# A nanobody against 5-formyltetrahydrofolate cyclo-ligase

The starting design is a nanobody that sits against its target, a Sporolactobacillaceae 5-formyltetrahydrofolate cyclo-ligase, using all three CDR loops and part of its framework. Nothing here has been measured: the structures and every effect on binding come from a model.

Target sequence: MLSKKELRKNMKRCLQEITNLDIEASKIHQQIYQQSWWQQAETVAVTVSTVNELDTTALIEAAWQSHKRVVIPKCFPEERRLDFREITRWDQVEKSFYNLHEPKLALTMSVPKKEMDLIIVPGLAFDPRGYRIGFGGGYYDRFLASCSAVKVAQAVDCQVCNQVPAESHDIAVDMIVTPSEVMKCSV

Starting nanobody: QVQLQESGGGLVQAGGSLRLSCAAAGRTSGIEFVGWFRQAPGKEREFVGTMEAEEGDTYYADSVKGRFIISRDNAKNTVYLQMNSLKPEDTAVYYCAALVSDDEDDELTFYWGQGTQVTVSS

Backbone model:
């Protein structure tokens, strides 16, 4: 089993080699839109993607067009905490110290975890159990520990591994959606 | 551990310029981002700008874009903040910050300098 560092390096390389990441994201999104857990969700938690990640901006716009509440995270590193806040317009979003898109605190309101129906969980690598290697810091594992939302990851095929290193406090996602399938995860 | 030491603060007239330095020492190999925050009296600490350590890409808060420039000298493990066209609103304590990764456990930790005062007179 590869170390977390080796997996991150491999995943960054494979993502860079994909020539049409936006097309792969669109295939993933079309599968997501067909799912009951998407159609029924009233509040969707999601991270705003950067240019080198699978796109989430189209998911956010689709959620708004379907009259869903969209919440995105603000990171508080000293507390190792995520604060999800509602956005209704892109001008409520700003860049942070770590080049992440985060909600402007003055223009947004926090939304309690219990009100979230669906969360799109970011990661660099996933396995069929639903465990992931993230971007670091363990923020999502801490957040997900008491979260009742349906937990979904989007991934291209190269991000799905046989097994990733997982610890007892790590939280598996419920589903992984690739360009070709919706994988229900089993722990 | 990473230690950060700021210098270069002071008093400057509006429209003027000032360059801050942040020297890094200790275990600098894990630094993912290094940059600047500021805190004006009675306000919350706010992001100013950051540099990604590997590629050197820089990102800035909207309030300082086009006026502030982050650069580095890798030989000295030092990051600079060139502040141009300063306004009274830029008056604050400026803090250097580094976000450092641990290769083995996915932990990211902020390290902070002690801060340096910048005062812009009108």

Numbering runs sequentially along each chain, with no antibody scheme. Target residues are always identified as such; all others belong to the binder.

Phe33, Phe37, Phe47, Thr50, Ala97 and Phe110 surround the target's Phe97, while Leu99 lies against the target's Tyr98. In the acidic CDR3, Asp106 forms a salt bridge with target Arg8, and Glu107 pairs with target Arg80 and Arg142. Each variant is made from the best design so far, called the parent, and compared with it.

## The CDR loops across the site

What happens on changing valine 34 to tyrosine in CDR1 and tyrosine 59 to leucine in CDR2?

Prediction: The modelled interaction gets weaker, and the parent stays. Val34 only grazes target Phe97, while Tyr59 hydrogen-bonds to target Asn99, which a leucine side chain cannot do. The variant cannot be placed reliably, so the cause remains uncertain.

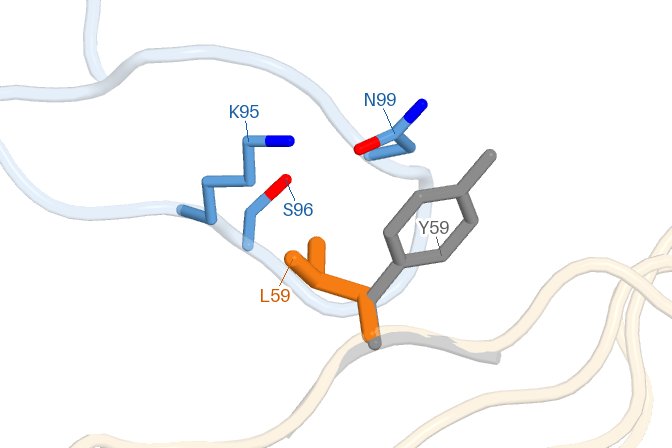
Tyrosine 59 to leucine, overlaid on the parent's pose near target Lys95, Ser96 and Asn99, with the old side chain gray, the new one orange and the target blue. Dashes in these pictures mark polar contacts in a single prediction; the text goes by what most predictions agree on, which may be fewer bonds.

How about glutamate 107 to tyrosine and leucine 108 to methionine, both in CDR3?

Prediction: This pair is computed to be favorable, and the variant becomes the parent. Tyr107 gives up the salt bridges but lies against target Arg80, Gly138, Tyr139 and Arg142, hydrogen-bonding to that glycine's backbone. Position 108, previously in only glancing contact, gains a backbone hydrogen bond to target Tyr139. Arginines offer broad surfaces that may suit a ring, though either mutation could supply the gain.

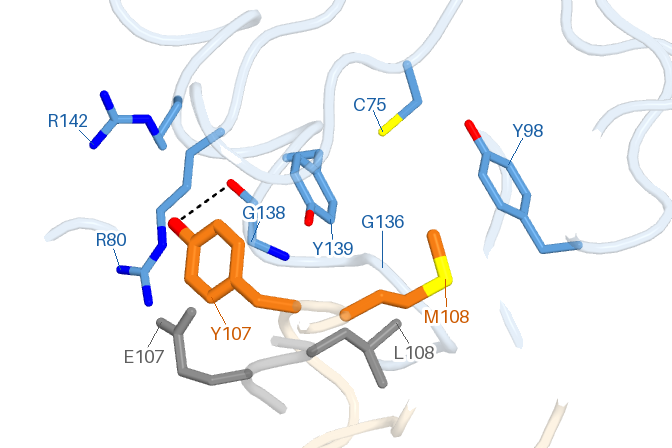
Glutamate 107 to tyrosine and leucine 108 to methionine, near target Arg80, Gly138, Tyr139 and Arg142.

What follows from phenylalanine 33 to valine, threonine 50 to tyrosine and aspartate 106 to glutamate, one in each CDR?

Prediction: The variant is predicted to bind far worse. In the parent, Phe33 and Thr50 both meet target Phe97, and Asp106 pairs with target Lys4 and Arg8. With no trustworthy pose for the variant, the damage cannot be located.

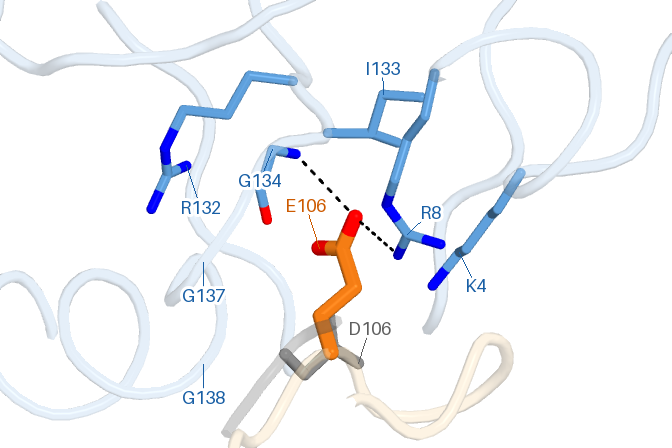
Aspartate 106 to glutamate, near target Lys4, Arg8 and Gly138.

What if we change phenylalanine 33 to leucine and tyrosine 107 to arginine?

Prediction: The modelled interaction gets much weaker. Leu33 still touches target Phe97 and Tyr98 but loses target Asn99. Arg107 replaces the ring's contacts with a positive charge beside target Arg80, so repulsion probably contributes. Met108 also loses its backbone hydrogen bond.

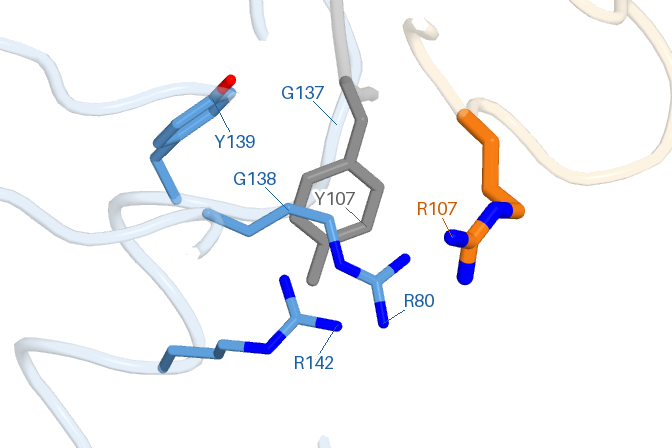
Tyrosine 107 to arginine, near target Arg80, Tyr139 and Arg142.

What does aspartate 103 to asparagine do in CDR3?

Prediction: The variant is predicted to bind better and becomes the parent. Asp103 merely brushes target Arg8, whereas Asn103 hydrogen-bonds to it through its own backbone. Asp105 and Asp106 gain hydrogen bonds to the backbone of target Gly138 and Phe135, respectively, although Asp106 loses target Lys4 and Trp112 loses its bond to target Glu78. Removing one charge from a crowded acidic stretch may let the loop settle more closely.

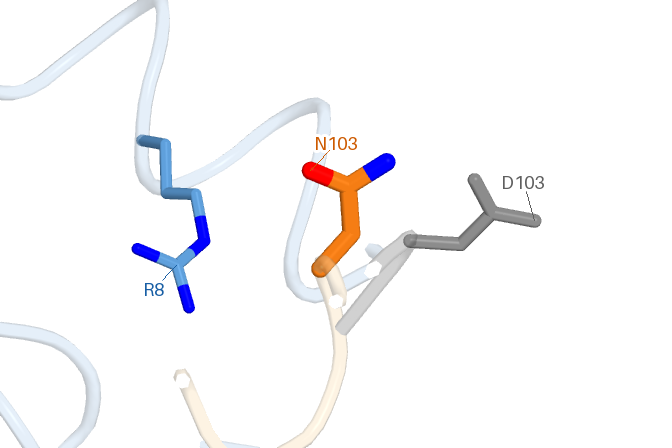
Aspartate 103 to asparagine, beside target Arg8.

How do phenylalanine 33 to tyrosine and methionine 108 to leucine fare?

Prediction: Together they are computed to be strongly unfavorable. In this parent, Met108 reaches target Cys75, Pro77, Tyr98 and Tyr139. Leu108 keeps only the last of these, Tyr33 loses target Asn99, and both now touch target Phe135. Branched leucine may lack methionine's reach, but the added hydroxyl at 33 could also be responsible.

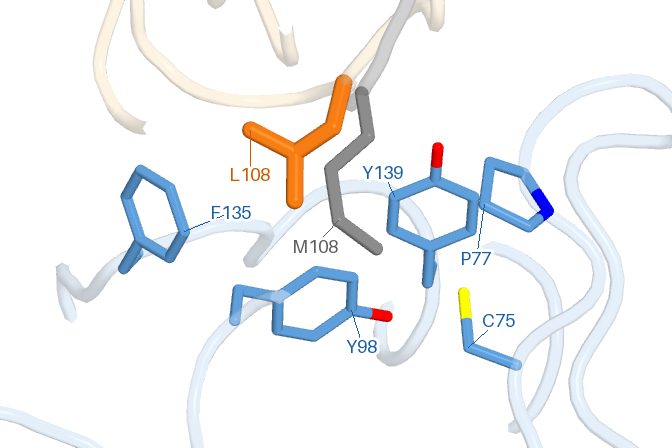
Methionine 108 to leucine, near target Cys75, Pro77, Tyr98, Phe135 and Tyr139.

What about glycine 56 to asparagine in CDR2, with leucine 99 to valine in CDR3?

Prediction: Modelled binding is about the same, so the parent stays. Position 56 makes no lasting contact either way. The shorter Val99 keeps target Phe97 and lets go of target Tyr98, suggesting that this particular contact is dispensable.

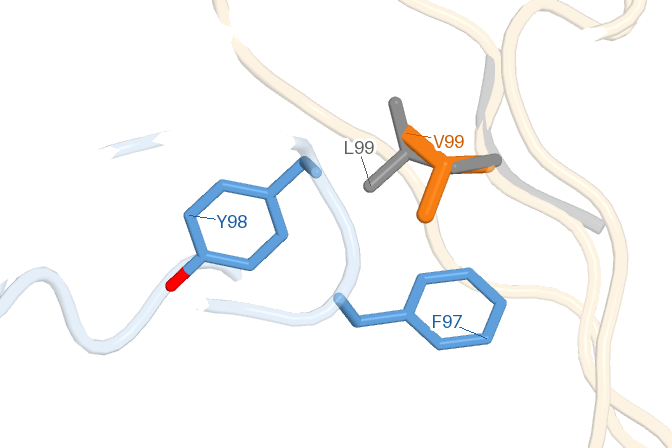
Leucine 99 to valine, beside target Phe97 and Tyr98.

What comes of threonine 50 to isoleucine, with tyrosine 107 to phenylalanine and phenylalanine 110 to methionine in CDR3?

Prediction: The modelled interaction gets far weaker, and the nanobody shifts. Ile50 and Phe107 each lack a hydroxyl and lose a hydrogen bond to the target backbone. Met110 retains target Phe97 but loses target Pro77 and Tyr98. Any of these losses could matter.

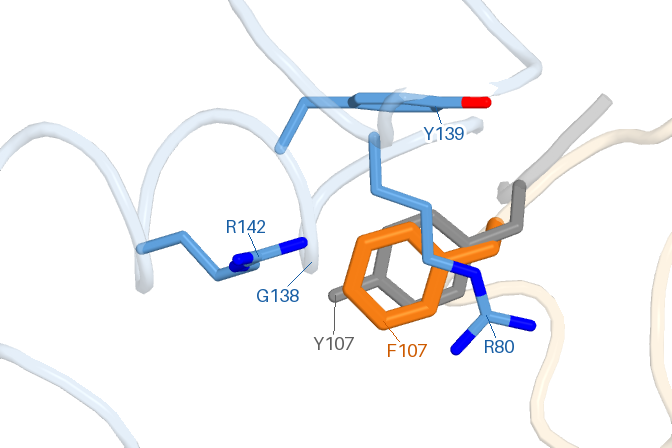
Tyrosine 107 to phenylalanine, near target Arg80, Gly138, Tyr139 and Arg142.

And glutamate 52 to aspartate in CDR2, with leucine 99 to valine and serine 101 to threonine in CDR3?

Prediction: The combination is computed to be favorable, and all three mutations pass into the parent. Positions 52 and 101 have no persistent target contact before or after, and Val99 again keeps only target Phe97. The contacts do not explain this gain.

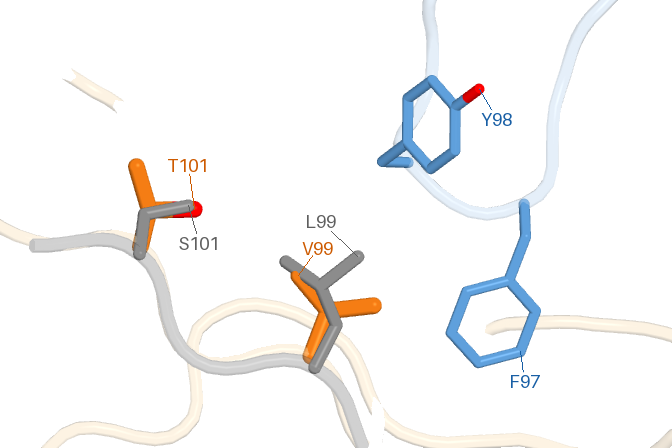
Leucine 99 to valine and serine 101 to threonine, with target Phe97 and Tyr98.

## CDR3 and the target's arginines

What happens with tyrosine 107 to glutamate alone?

Prediction: The variant is predicted to bind worse. The salt bridges to target Arg80 and Arg142 return, but the contacts with target Gly138 and Tyr139 disappear. Tyrosine's packing and hydrogen bond appear to be worth more here than complementary charge.

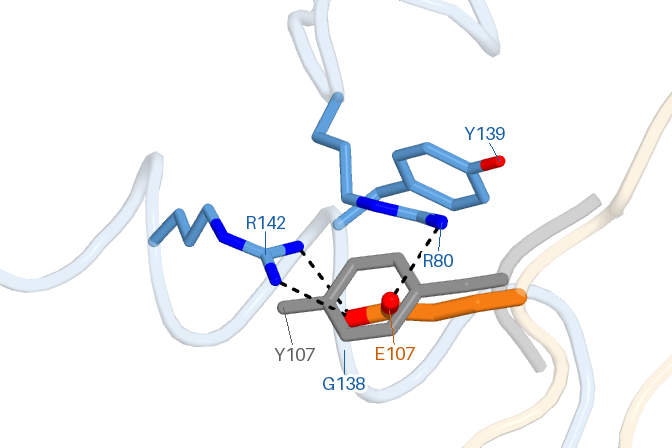
Tyrosine 107 to glutamate, near target Arg80, Gly138, Tyr139 and Arg142.

What if aspartate 106 to glycine accompanies tyrosine 107 to glutamate?

Prediction: Now the modelled interaction gets much weaker. Glu107 again pairs with the arginines. The parent's Asp106 bridges to target Arg8 and hydrogen-bonds to the backbone of target Phe135, Gly136 and Gly137, whereas glycine scarcely reaches the site. Since the drop exceeds that for Glu107 alone, this network probably accounts for the difference.

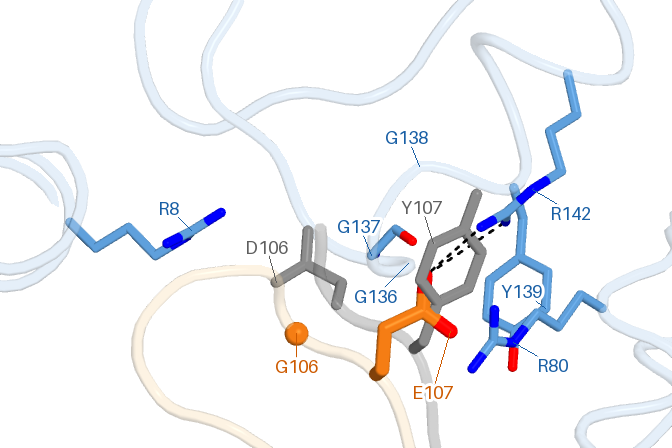
Aspartate 106 to glycine and tyrosine 107 to glutamate, near target Arg8, Arg80, Gly136 and Arg142.

How does the design respond to valine 99 to asparagine, aspartate 105 to valine and phenylalanine 110 to tyrosine?

Prediction: These mutations are computed to be highly unfavorable, and no dependable pose emerges. In the parent, Val99 and Phe110 touch target Phe97, and Asp105 pairs with target Lys4. Adding polarity around a hydrophobic ring and removing a charge partner are both plausible costs.

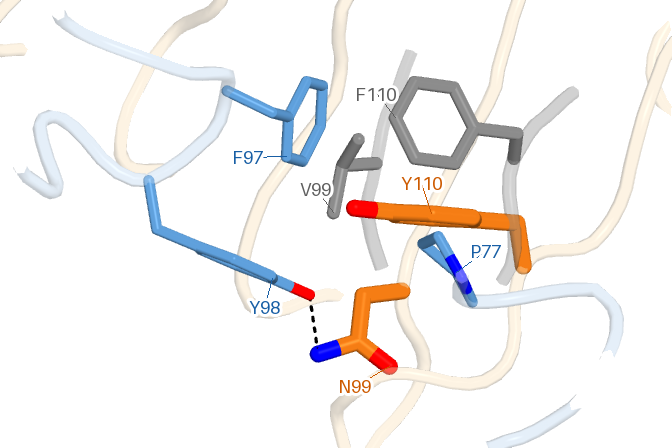
Valine 99 to asparagine and phenylalanine 110 to tyrosine, near target Pro77, Phe97 and Tyr98.

## The target's Phe97 loop, glycine-rich loop and N-terminal helix

What does threonine 50 to tyrosine do by itself?

Prediction: This variant is predicted to bind much worse. Tyr50 still touches target Phe97 but loses the hydrogen bond to its backbone, and Ala97 loses contact with the same residue. The large ring probably crowds the site and carries its hydroxyl too far out to replace threonine's.

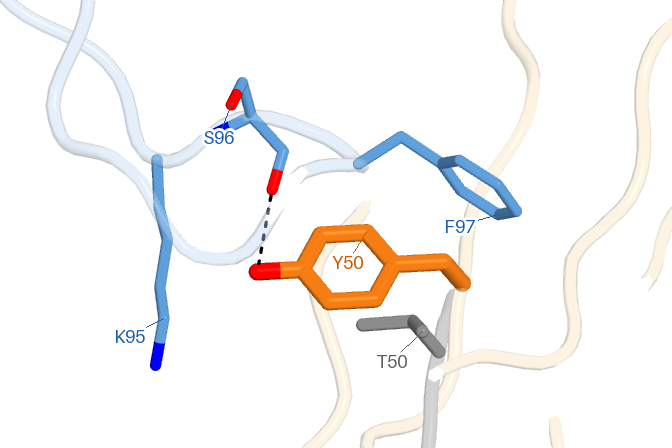
Threonine 50 to tyrosine, near target Lys95, Ser96 and Phe97.

What about asparagine 103 to tyrosine?

Prediction: Computed binding is essentially unchanged, and Asn103 stays. The ring adds contact with target Lys5, while the hydrogen bond to target Arg8 survives. That bond uses the binder's backbone, which may explain why both neutral side chains serve.

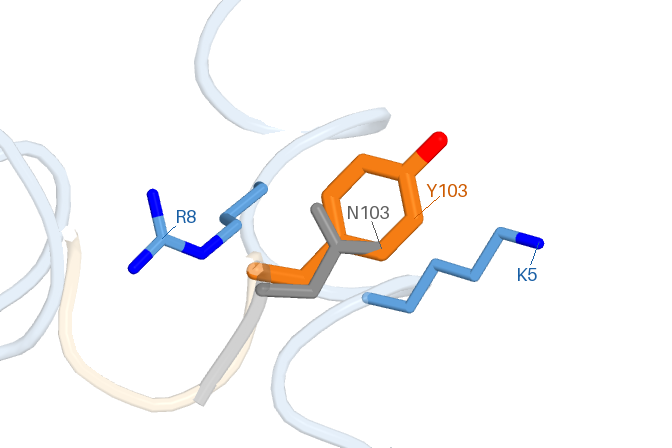
Asparagine 103 to tyrosine, beside target Lys5 and Arg8.

What results from phenylalanine 33 to valine and glycine 35 to glutamine in CDR1, plus threonine 50 to valine?

Prediction: The modelled interaction becomes far weaker. All three positions border target Phe97 in the parent, Gly35 only lightly. The mutations remove a ring, add bulk and remove a hydroxyl, but the variant's placement is too uncertain to say which matters.

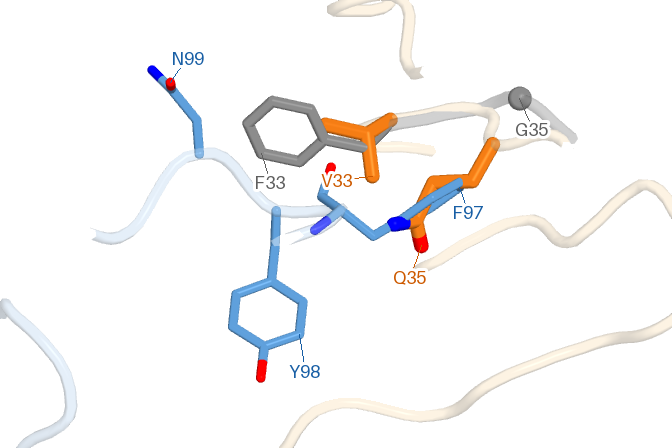
Phenylalanine 33 to valine and glycine 35 to glutamine, overlaid on the parent's pose near target Phe97, Tyr98 and Asn99.

How do valine 34 to isoleucine and threonine 50 to phenylalanine fare?

Prediction: The pair is computed to be very unfavorable. Ile34, like valine, only skims target Phe97. Phe50 spreads across target Lys95, Phe97 and Asn99 but cannot make threonine's hydrogen bond. Given the result for Tyr50 alone, position 50 is the likelier cause.

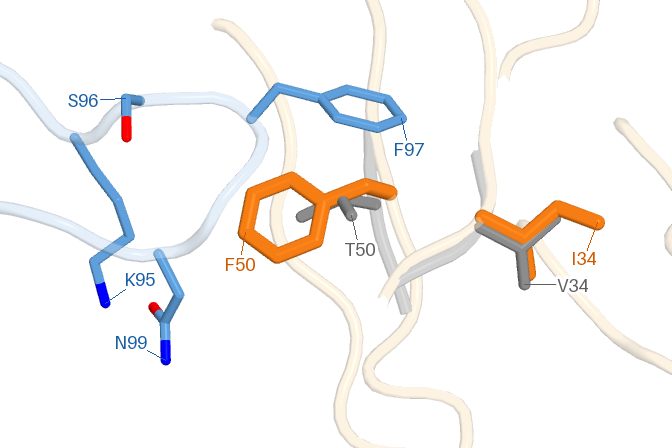
Valine 34 to isoleucine and threonine 50 to phenylalanine, near target Lys95, Phe97 and Asn99.

What is the effect of aspartate 106 to threonine?

Prediction: The nanobody is predicted to bind far worse. Thr106 loses the salt bridge and the hydrogen bonds to target residues 135 to 137, making just a backbone bond to target Gly138. Asp105 takes over target Arg8, apparently without compensating. Glycine-rich loops often cradle anions with their backbone amides, so the carboxylate's exact placement probably matters.

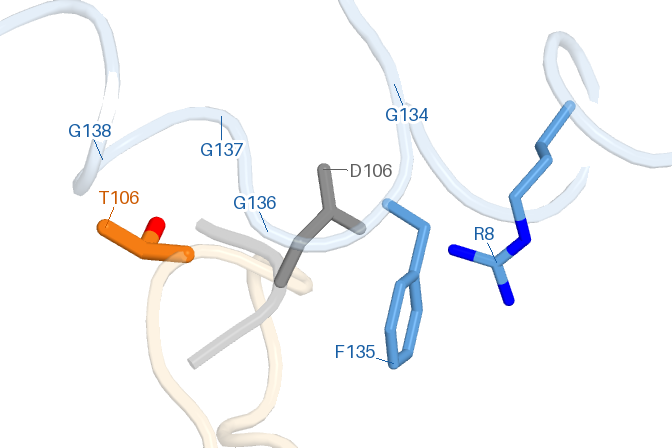
Aspartate 106 to threonine, near target Arg8 and target Gly134 through Gly138.

And tyrosine 59 to isoleucine in CDR2?

Prediction: The modelled interaction stays about level, and Tyr59 is retained. In this parent, Tyr59 simply rests against target Lys95. Isoleucine does likewise and also touches target Asn99, so the ring seems unnecessary here.

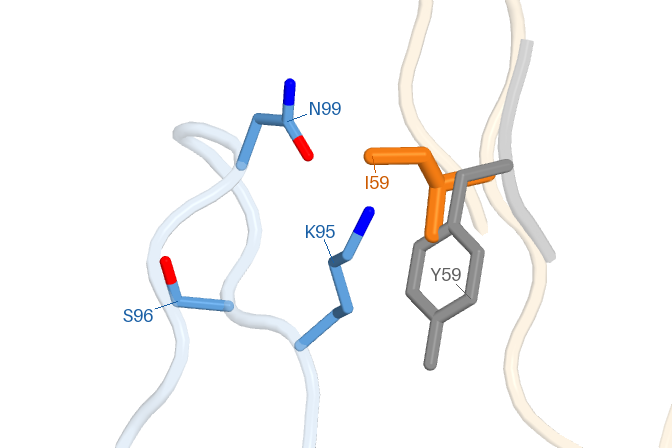
Tyrosine 59 to isoleucine, near target Lys95, Ser96 and Asn99.

## The whole interface

The best design is predicted to bind far better than the start. It carries six new residues: Asp52, Val99, Thr101, Asn103, Tyr107 and Met108.

Final sequence: QVQLQESGGGLVQAGGSLRLSCAAAGRTSGIEFVGWFRQAPGKEREFVGTMDAEEGDTYYADSVKGRFIISRDNAKNTVYLQMNSLKPEDTAVYYCAAVVTDNEDDYMTFYWGQGTQVTVSS

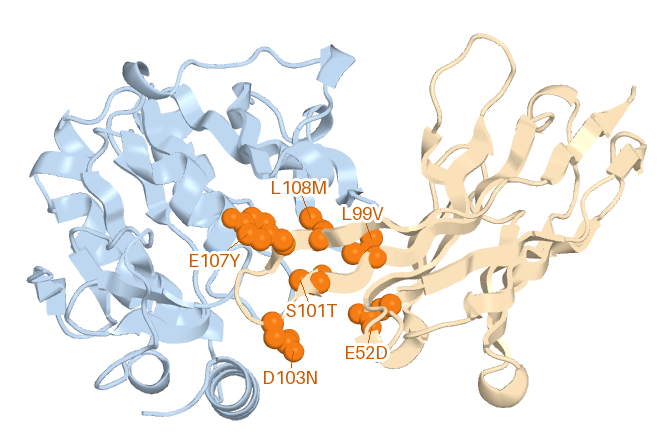
The final complex, with the target pale blue, the binder pale orange and side chains that differ from the start as orange spheres.

The predictions favor a hydrophobic enclosure for target Phe97, built here from Phe33, Phe37, Phe47, Ala97, Val99 and Phe110, with the small Thr50 hydrogen-bonding to the target backbone. In CDR3 they favor aspartate at 106 against the glycine-rich loop, tyrosine at 107 against the arginines and a neutral residue at 103. Methionine appears to suit 108, although it, Phe33 and Phe110 are only ever changed alongside other residues. Position 59 tolerates isoleucine.

The predictions argue against aromatic bulk at 50, removing the carboxylate at 106 and placing a charge at 107. Less certainly, they also discourage shrinking the rings around target Phe97 or making them more polar.